The starting design is a 63-residue, three-helix minibinder modelled against a phage tail assembly protein from Flavobacteriales.

Target sequence: MSYDLQALKAQHGNKLSELKFTTSEDQELTFVLKKPTRSVIEAIALLKSDSSKTSKASKIMLANCVVAGPMEELEDGEVYATVLEVVGKLFTKASFEVKKL

Starting design: SPEETVERTVNTVLAYIDNIQLLAAKKAGKEGKLPLDEALDAYEDFTQEEQQELPSEAEAAVQ

Structure prediction before any mutation:
Amino acid sequence: MSYDLQALKAQHGNKLSELKFTTSEDQELTFVLKKPTRSVIEAIALLKSDSSKTSKASKIMLANCVVAGPMEELEDGEVYATVLEVVGKLFTKASFEVKKL
Amino acid sequence: SPEETVERTVNTVLAYIDNIQLLAAKKAGKEGKLPLDEALDAYEDFTQEEQQELPSEAEAAVQ
Repeated sequence: MSYDLQALKAQHGNKLSELKFTTSEDQELTFVLKKPTRSVIEAIALLKSDSSKTSKASKIMLANCVVAGPMEELEDGEVYATVLEVVGKLFTKASFEVKKL
Repeated sequence: SPEETVERTVNTVLAYIDNIQLLAAKKAGKEGKLPLDEALDAYEDFTQEEQQELPSEAEAAVQ
């Protein structure tokens, strides 16, 4: 996948991350990620007592934080979980092993 | 499994948000958690070093 980094930075800011990984089917995928906004953090926090928190929060996390990539591949459970796990790290202060842009 | 990873990820993010509320309360000299909007206001004023004081339960290597 190719993407226009300068256009993405103009639209989403300079603090983007690139996630590149290979699936168990030997497919290499690339996604570009951004940190969650305050409104997203607030929306996720409201779900703490929601019995559907896992499905609702994960959809919000991906919709906000994945700014480029093959979105159709997120239908696959392995791809969905892998991308979501990395997005989850963007909610924390810890260092990431993903390539910073 | 993918489903377990998704559940673990969401729970870790929720725990991290709780930790923001706990840290903000501690810095204000209070017990428990600050209300979320107050905690997020305080979090925006945290220095880089203060933001690194938050525990990171969600960190995992890219698979």

Binder helix 1 supplies most of the interface. Its V6 rests against target Y80, A81 and L84, and V10, V13, L14 and I17 continue a nonpolar stripe that reaches target F91, I44 and I41. Binder D18 forms a salt bridge with target K48, while D37, L40, D41 and E44 of helix 2 gather around target R38. All structures and binding changes described here are computed predictions, with nothing measured in the lab. Mutations always refer to the binder and are made on the working design, the best one so far.

## Mutant 1

V6F/D37L/E59K is predicted to weaken binding. The larger F6 reaches the same target residues as valine, while nearby binder T5 and V10 lose contact with target E85 and S58, which may reflect crowding. L37 adds a contact with target E42, and position 59 stays off the interface.

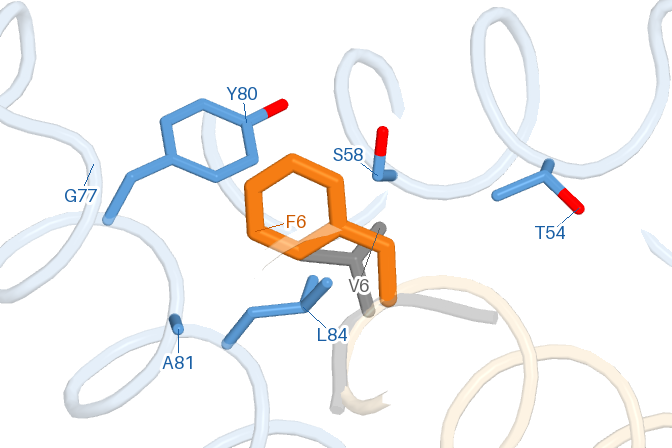
V6F, with the old side chain in gray, the new one in orange and target residues, including Y80, A81 and L84, in blue. Dashes in these pictures mark polar contacts in a single prediction; some don't hold up in repeat predictions, and the text doesn't count them.

## Mutant 2

P2Q/L36E/E59L is inferior to the starting design by the score. Q2 extends its reach from target G77 to E78 and A81, but position 36 trades target E42 for A45. Placing a carboxylate where leucine lay against a glutamate is a plausible cost.

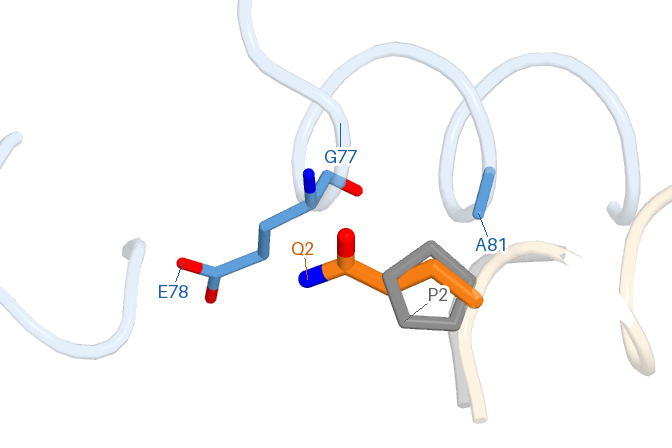
P2Q beside target G77, E78 and A81.

## Mutant 3

Q51A/S56A/A60K is predicted to be neutral. The pose shifts, but none of these helix 3 positions holds a steady target contact before or after. The starting design remains the working design.

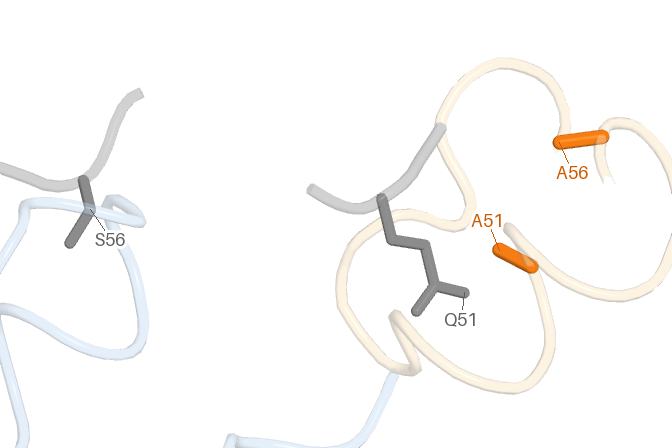
Q51A and S56A, with the old binder laid onto the new pose and no target residue near enough to draw.

## Mutant 4

With L14W/Q51L/E59S, the modelled interface improves. In a shifted pose, W14 keeps contact with target I44 and K48, exchanges target K53 for L47, S51 and T54, and hydrogen-bonds to the target I44 backbone. L51 brings helix 3 against target K93, whose long aliphatic stem can suit a leucine, while S59 has no steady partner. Either W14 or L51 could account for the gain, and all three mutations are carried forward.

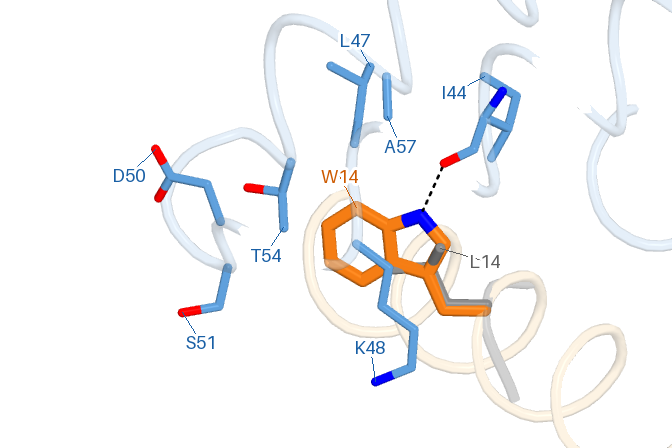
L14W among target I44, L47, K48, S51 and T54.

## Mutant 5

P55L is expected to enhance affinity. Proline has no steady target contact, whereas leucine lies against target T92. This single mutation may help through added nonpolar contact, through removing a proline from helix 3, or both. It joins the working design despite lost contacts elsewhere, including that of binder W14 with target T54.

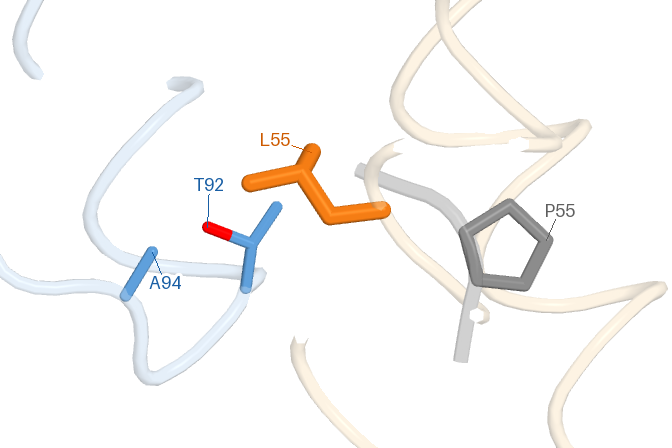
P55L near target T92 and A94.

## Mutant 6

V10A/L40Q/Y43W is predicted to be strongly deleterious. The binder can no longer be placed reliably, so its new contacts are unknown. In the working design, V10 meets target T54 and S58, L40 meets target R38 and I41, and Y43 meets target K93. Shrinking the first, making the second polar or enlarging the third could each disturb the fit.

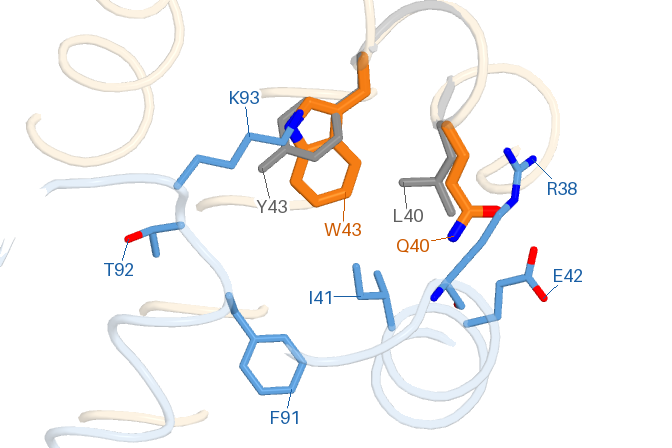
L40Q and Y43W laid onto the earlier pose, with target R38, I41, F91 and K93.

## Mutant 7

E7R/L40A/L55Y is expected to reduce affinity. Y55 spreads across target G88, K89 and T92, and binder Y16 and Y43 gain hydrogen bonds to the target F91 backbone. However, A40 exchanges target I41 for F96, binder Y43 and L51 leave target K93, and R7 finds no steady partner. The lost packing may outweigh the additions.

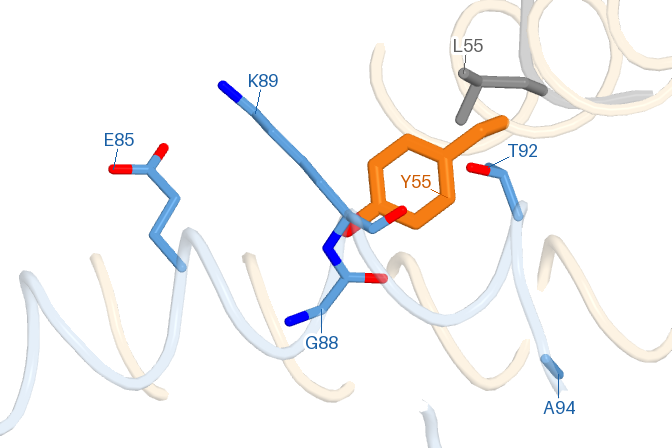
L55Y beside target G88, K89 and T92.

## Mutant 8

D41A leaves predicted binding essentially unchanged. It removes a salt bridge to target R38, while binder E7 settles against target T54. That bridge appears dispensable here, as exposed ion pairs often are. The working design keeps D41.

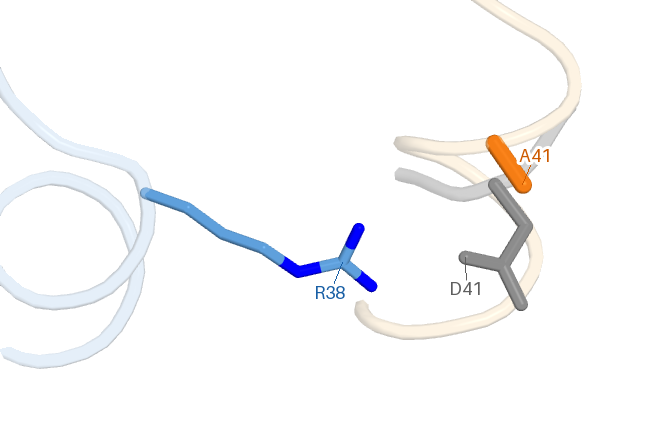
D41A next to target R38.

## Mutant 9

The modelled interface deteriorates sharply with V6P/W14H/L36G, and no trustworthy pose emerges. All three mutations replace hydrophobic residues that touch the target. Proline and glycine also tend to destabilize helices, so the binder's fold may suffer along with its contacts.

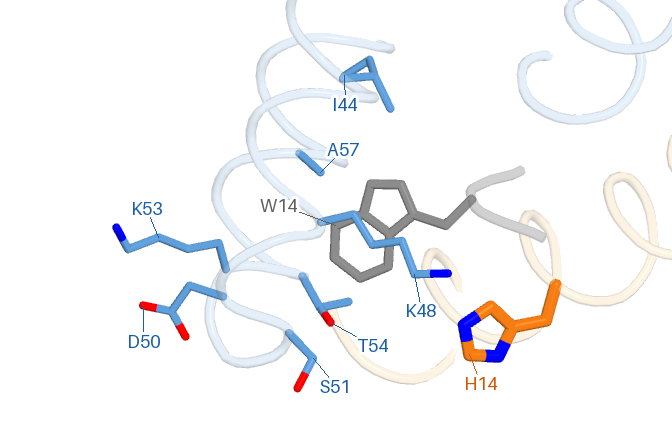
W14H laid onto the earlier pose, near target I44, K48 and S51.

## Mutant 10

R8W/D37L/D41E is predicted to weaken binding. In the working design, R8 forms a salt bridge with target E85, and both aspartates pair with target R38. Their replacements only graze the target, although binder E44 gains a bridge to target R38. Since D41A is tolerated, the cost more likely lies at position 8 or 37, or in losing several ion pairs together.

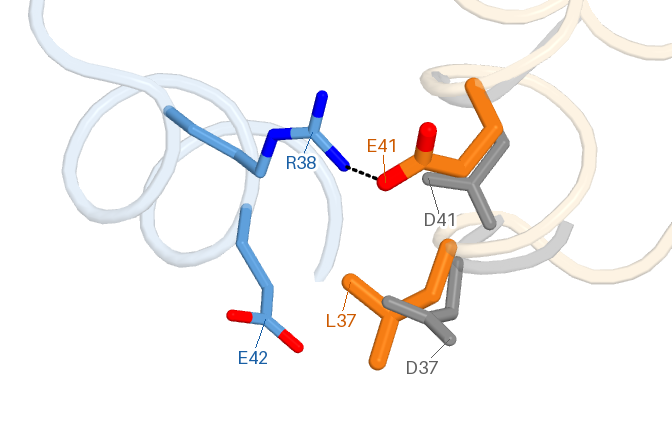
D37L and D41E beside target R38 and E42.

## Mutant 11

W14L/Y43E/Q48E is predicted to strengthen binding. Where Q48 only brushes target K93, E48 hydrogen-bonds to both the backbone and side chain of target S95, a natural role for a carboxylate. E43 keeps the contact with target K93 and brings a complementary charge. The restored L14 again meets target I44, K48 and K53, and binder N11 gains a hydrogen bond to that last lysine.

On helix 3, L51 adds target A94, while L55 loses target T92. The bonds to target S95 are an attractive explanation, but no mutant isolates them. All three mutations enter the working design.

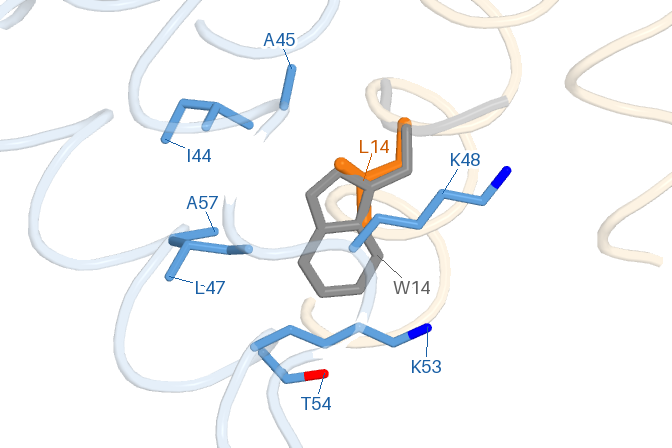
W14L among target I44, K48 and K53.

## Mutant 12

Y16F is predicted to be neutral and is not retained. Removing the hydroxyl costs a hydrogen bond to the target K93 backbone, but the ring stays on target T92 and adds F91. Binder E43 also takes over from E44 in a salt bridge to target K93. The ring seems to matter more than its hydroxyl.

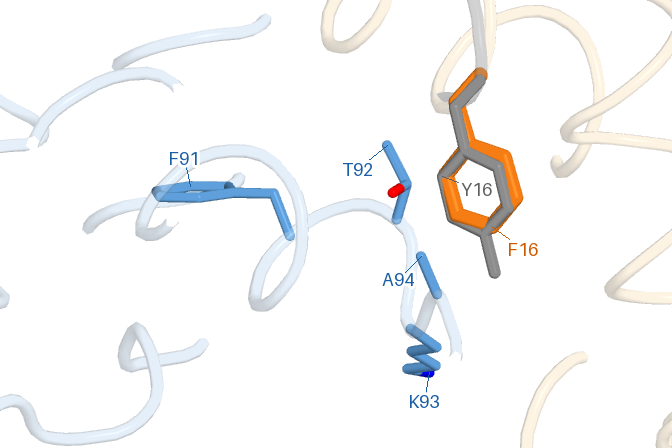
Y16F beside target F91, T92 and K93.

## Mutant 13

No appreciable change in affinity is expected from D18E. The longer glutamate preserves the salt bridge to target K48, though not the close packing, suggesting that either acid serves. D18 stays.

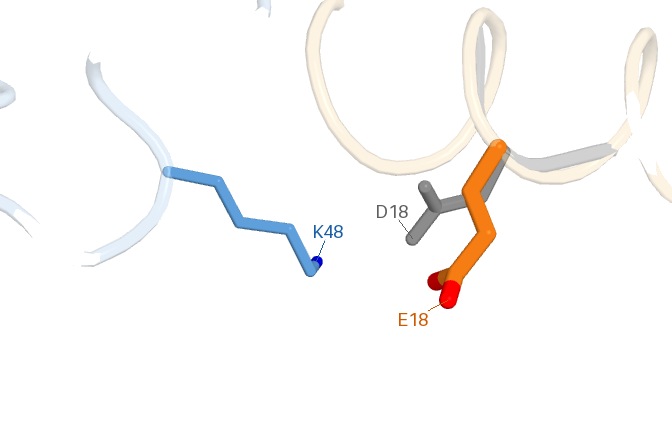
D18E next to target K48.

## Mutant 14

E7D/Y16F/P35S is inferior by the score. D7 gains a hydrogen bond to target T54 and F16 sits as in mutant 12, but binder V13 loses target G88. Because Y16F alone is neutral, E7D, P35S or the combination is the likelier cause. Position 35 has no steady target contact, though serine there may loosen the binder's loop.

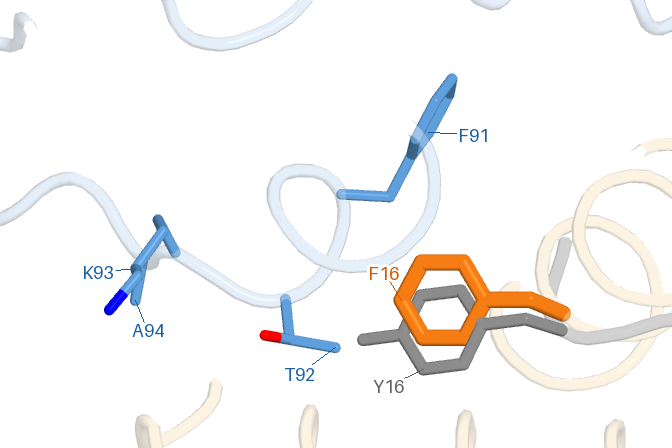
Y16F with target F91, T92, K93 and A94.

## Mutant 15

V6K/L40W/E43Q is expected to reduce affinity greatly. K6 puts a charge against the largely nonpolar patch at target Y80 and L84 and loses target A81. W40 and Q43 keep their partners, but the former adds bulk and the latter removes a negative charge beside target K93. Binder V10, I17 and L51 each lose a contact, suggesting a poorer fit across the interface that cannot be assigned to one mutation.

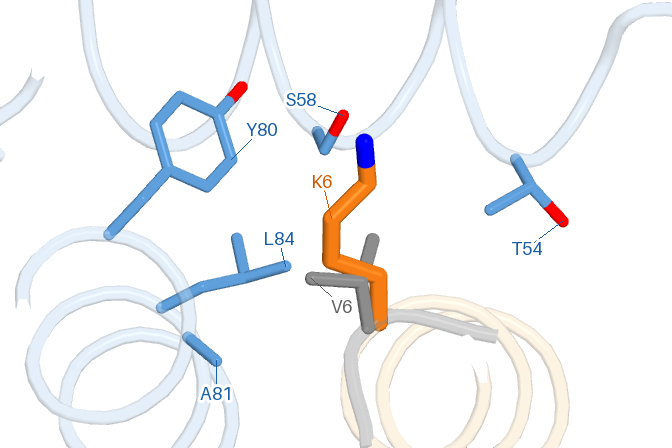
V6K near target Y80, A81 and L84.

## Mutant 16

L14R/E44V/Q52S is predicted to be deleterious. R14 hydrogen-bonds to the backbone of target K48 and K53 but gives up the nonpolar contact with target I44. V44 loses the salt bridge to target K93, and the shorter S52 no longer reaches the target S95 backbone. Any of these losses could contribute.

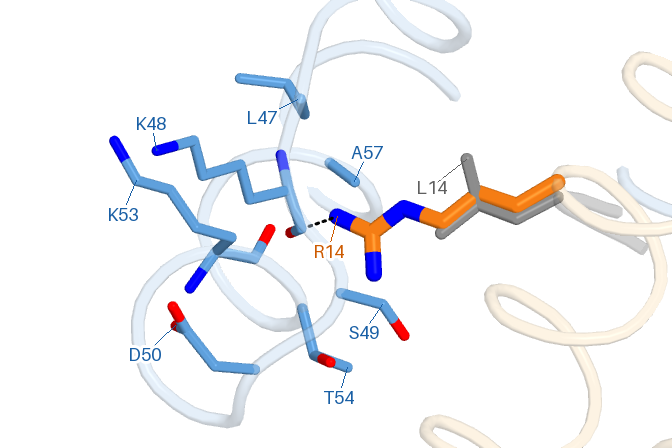
L14R among target K48, S49 and K53.

## The final design and what the target favors

The best design is mutant 11, which is far superior to the start by the score. It carries Y43E/Q48E/Q51L/P55L/E59S, with position 14 back at leucine.

Final design: SPEETVERTVNTVLAYIDNIQLLAAKKAGKEGKLPLDEALDAEEDFTEEELQELLSEASAAVQ

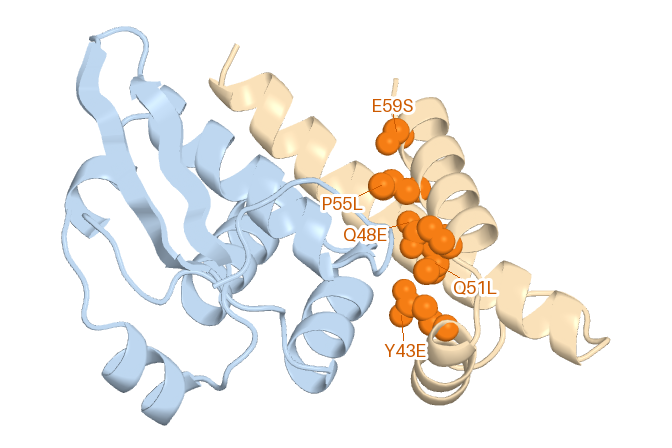
The final complex, with the target in pale blue, the binder in pale orange and side chains that differ from the start as orange spheres.

The predictions favor a nonpolar face on binder helix 1, made of V6, V10, V13, L14 and I17. Position 6 suits a compact valine against target Y80, A81 and L84. Position 14 accepts leucine or tryptophan against target I44, position 16 either tyrosine or phenylalanine near target T92, and position 18 either acid opposite target K48. On helix 2, leucine is preferred at position 40, against target R38 and I41, whereas the salt bridge from binder D41 appears optional.

They also favor engaging the target loop from T92 to S95, using binder leucines at 51 and 55, acids at 43 and 44 near target K93, and hydrogen-bonding side chains at 48 and 52 long enough to reach target S95. Of these, only L55 shows a predicted benefit in isolation.

The changes to avoid are inferred from combined mutations. They are a bulky, charged or helix-breaking residue at binder position 6, histidine or arginine at 14, replacement of L36 or L40, and loss of several salt bridges at once.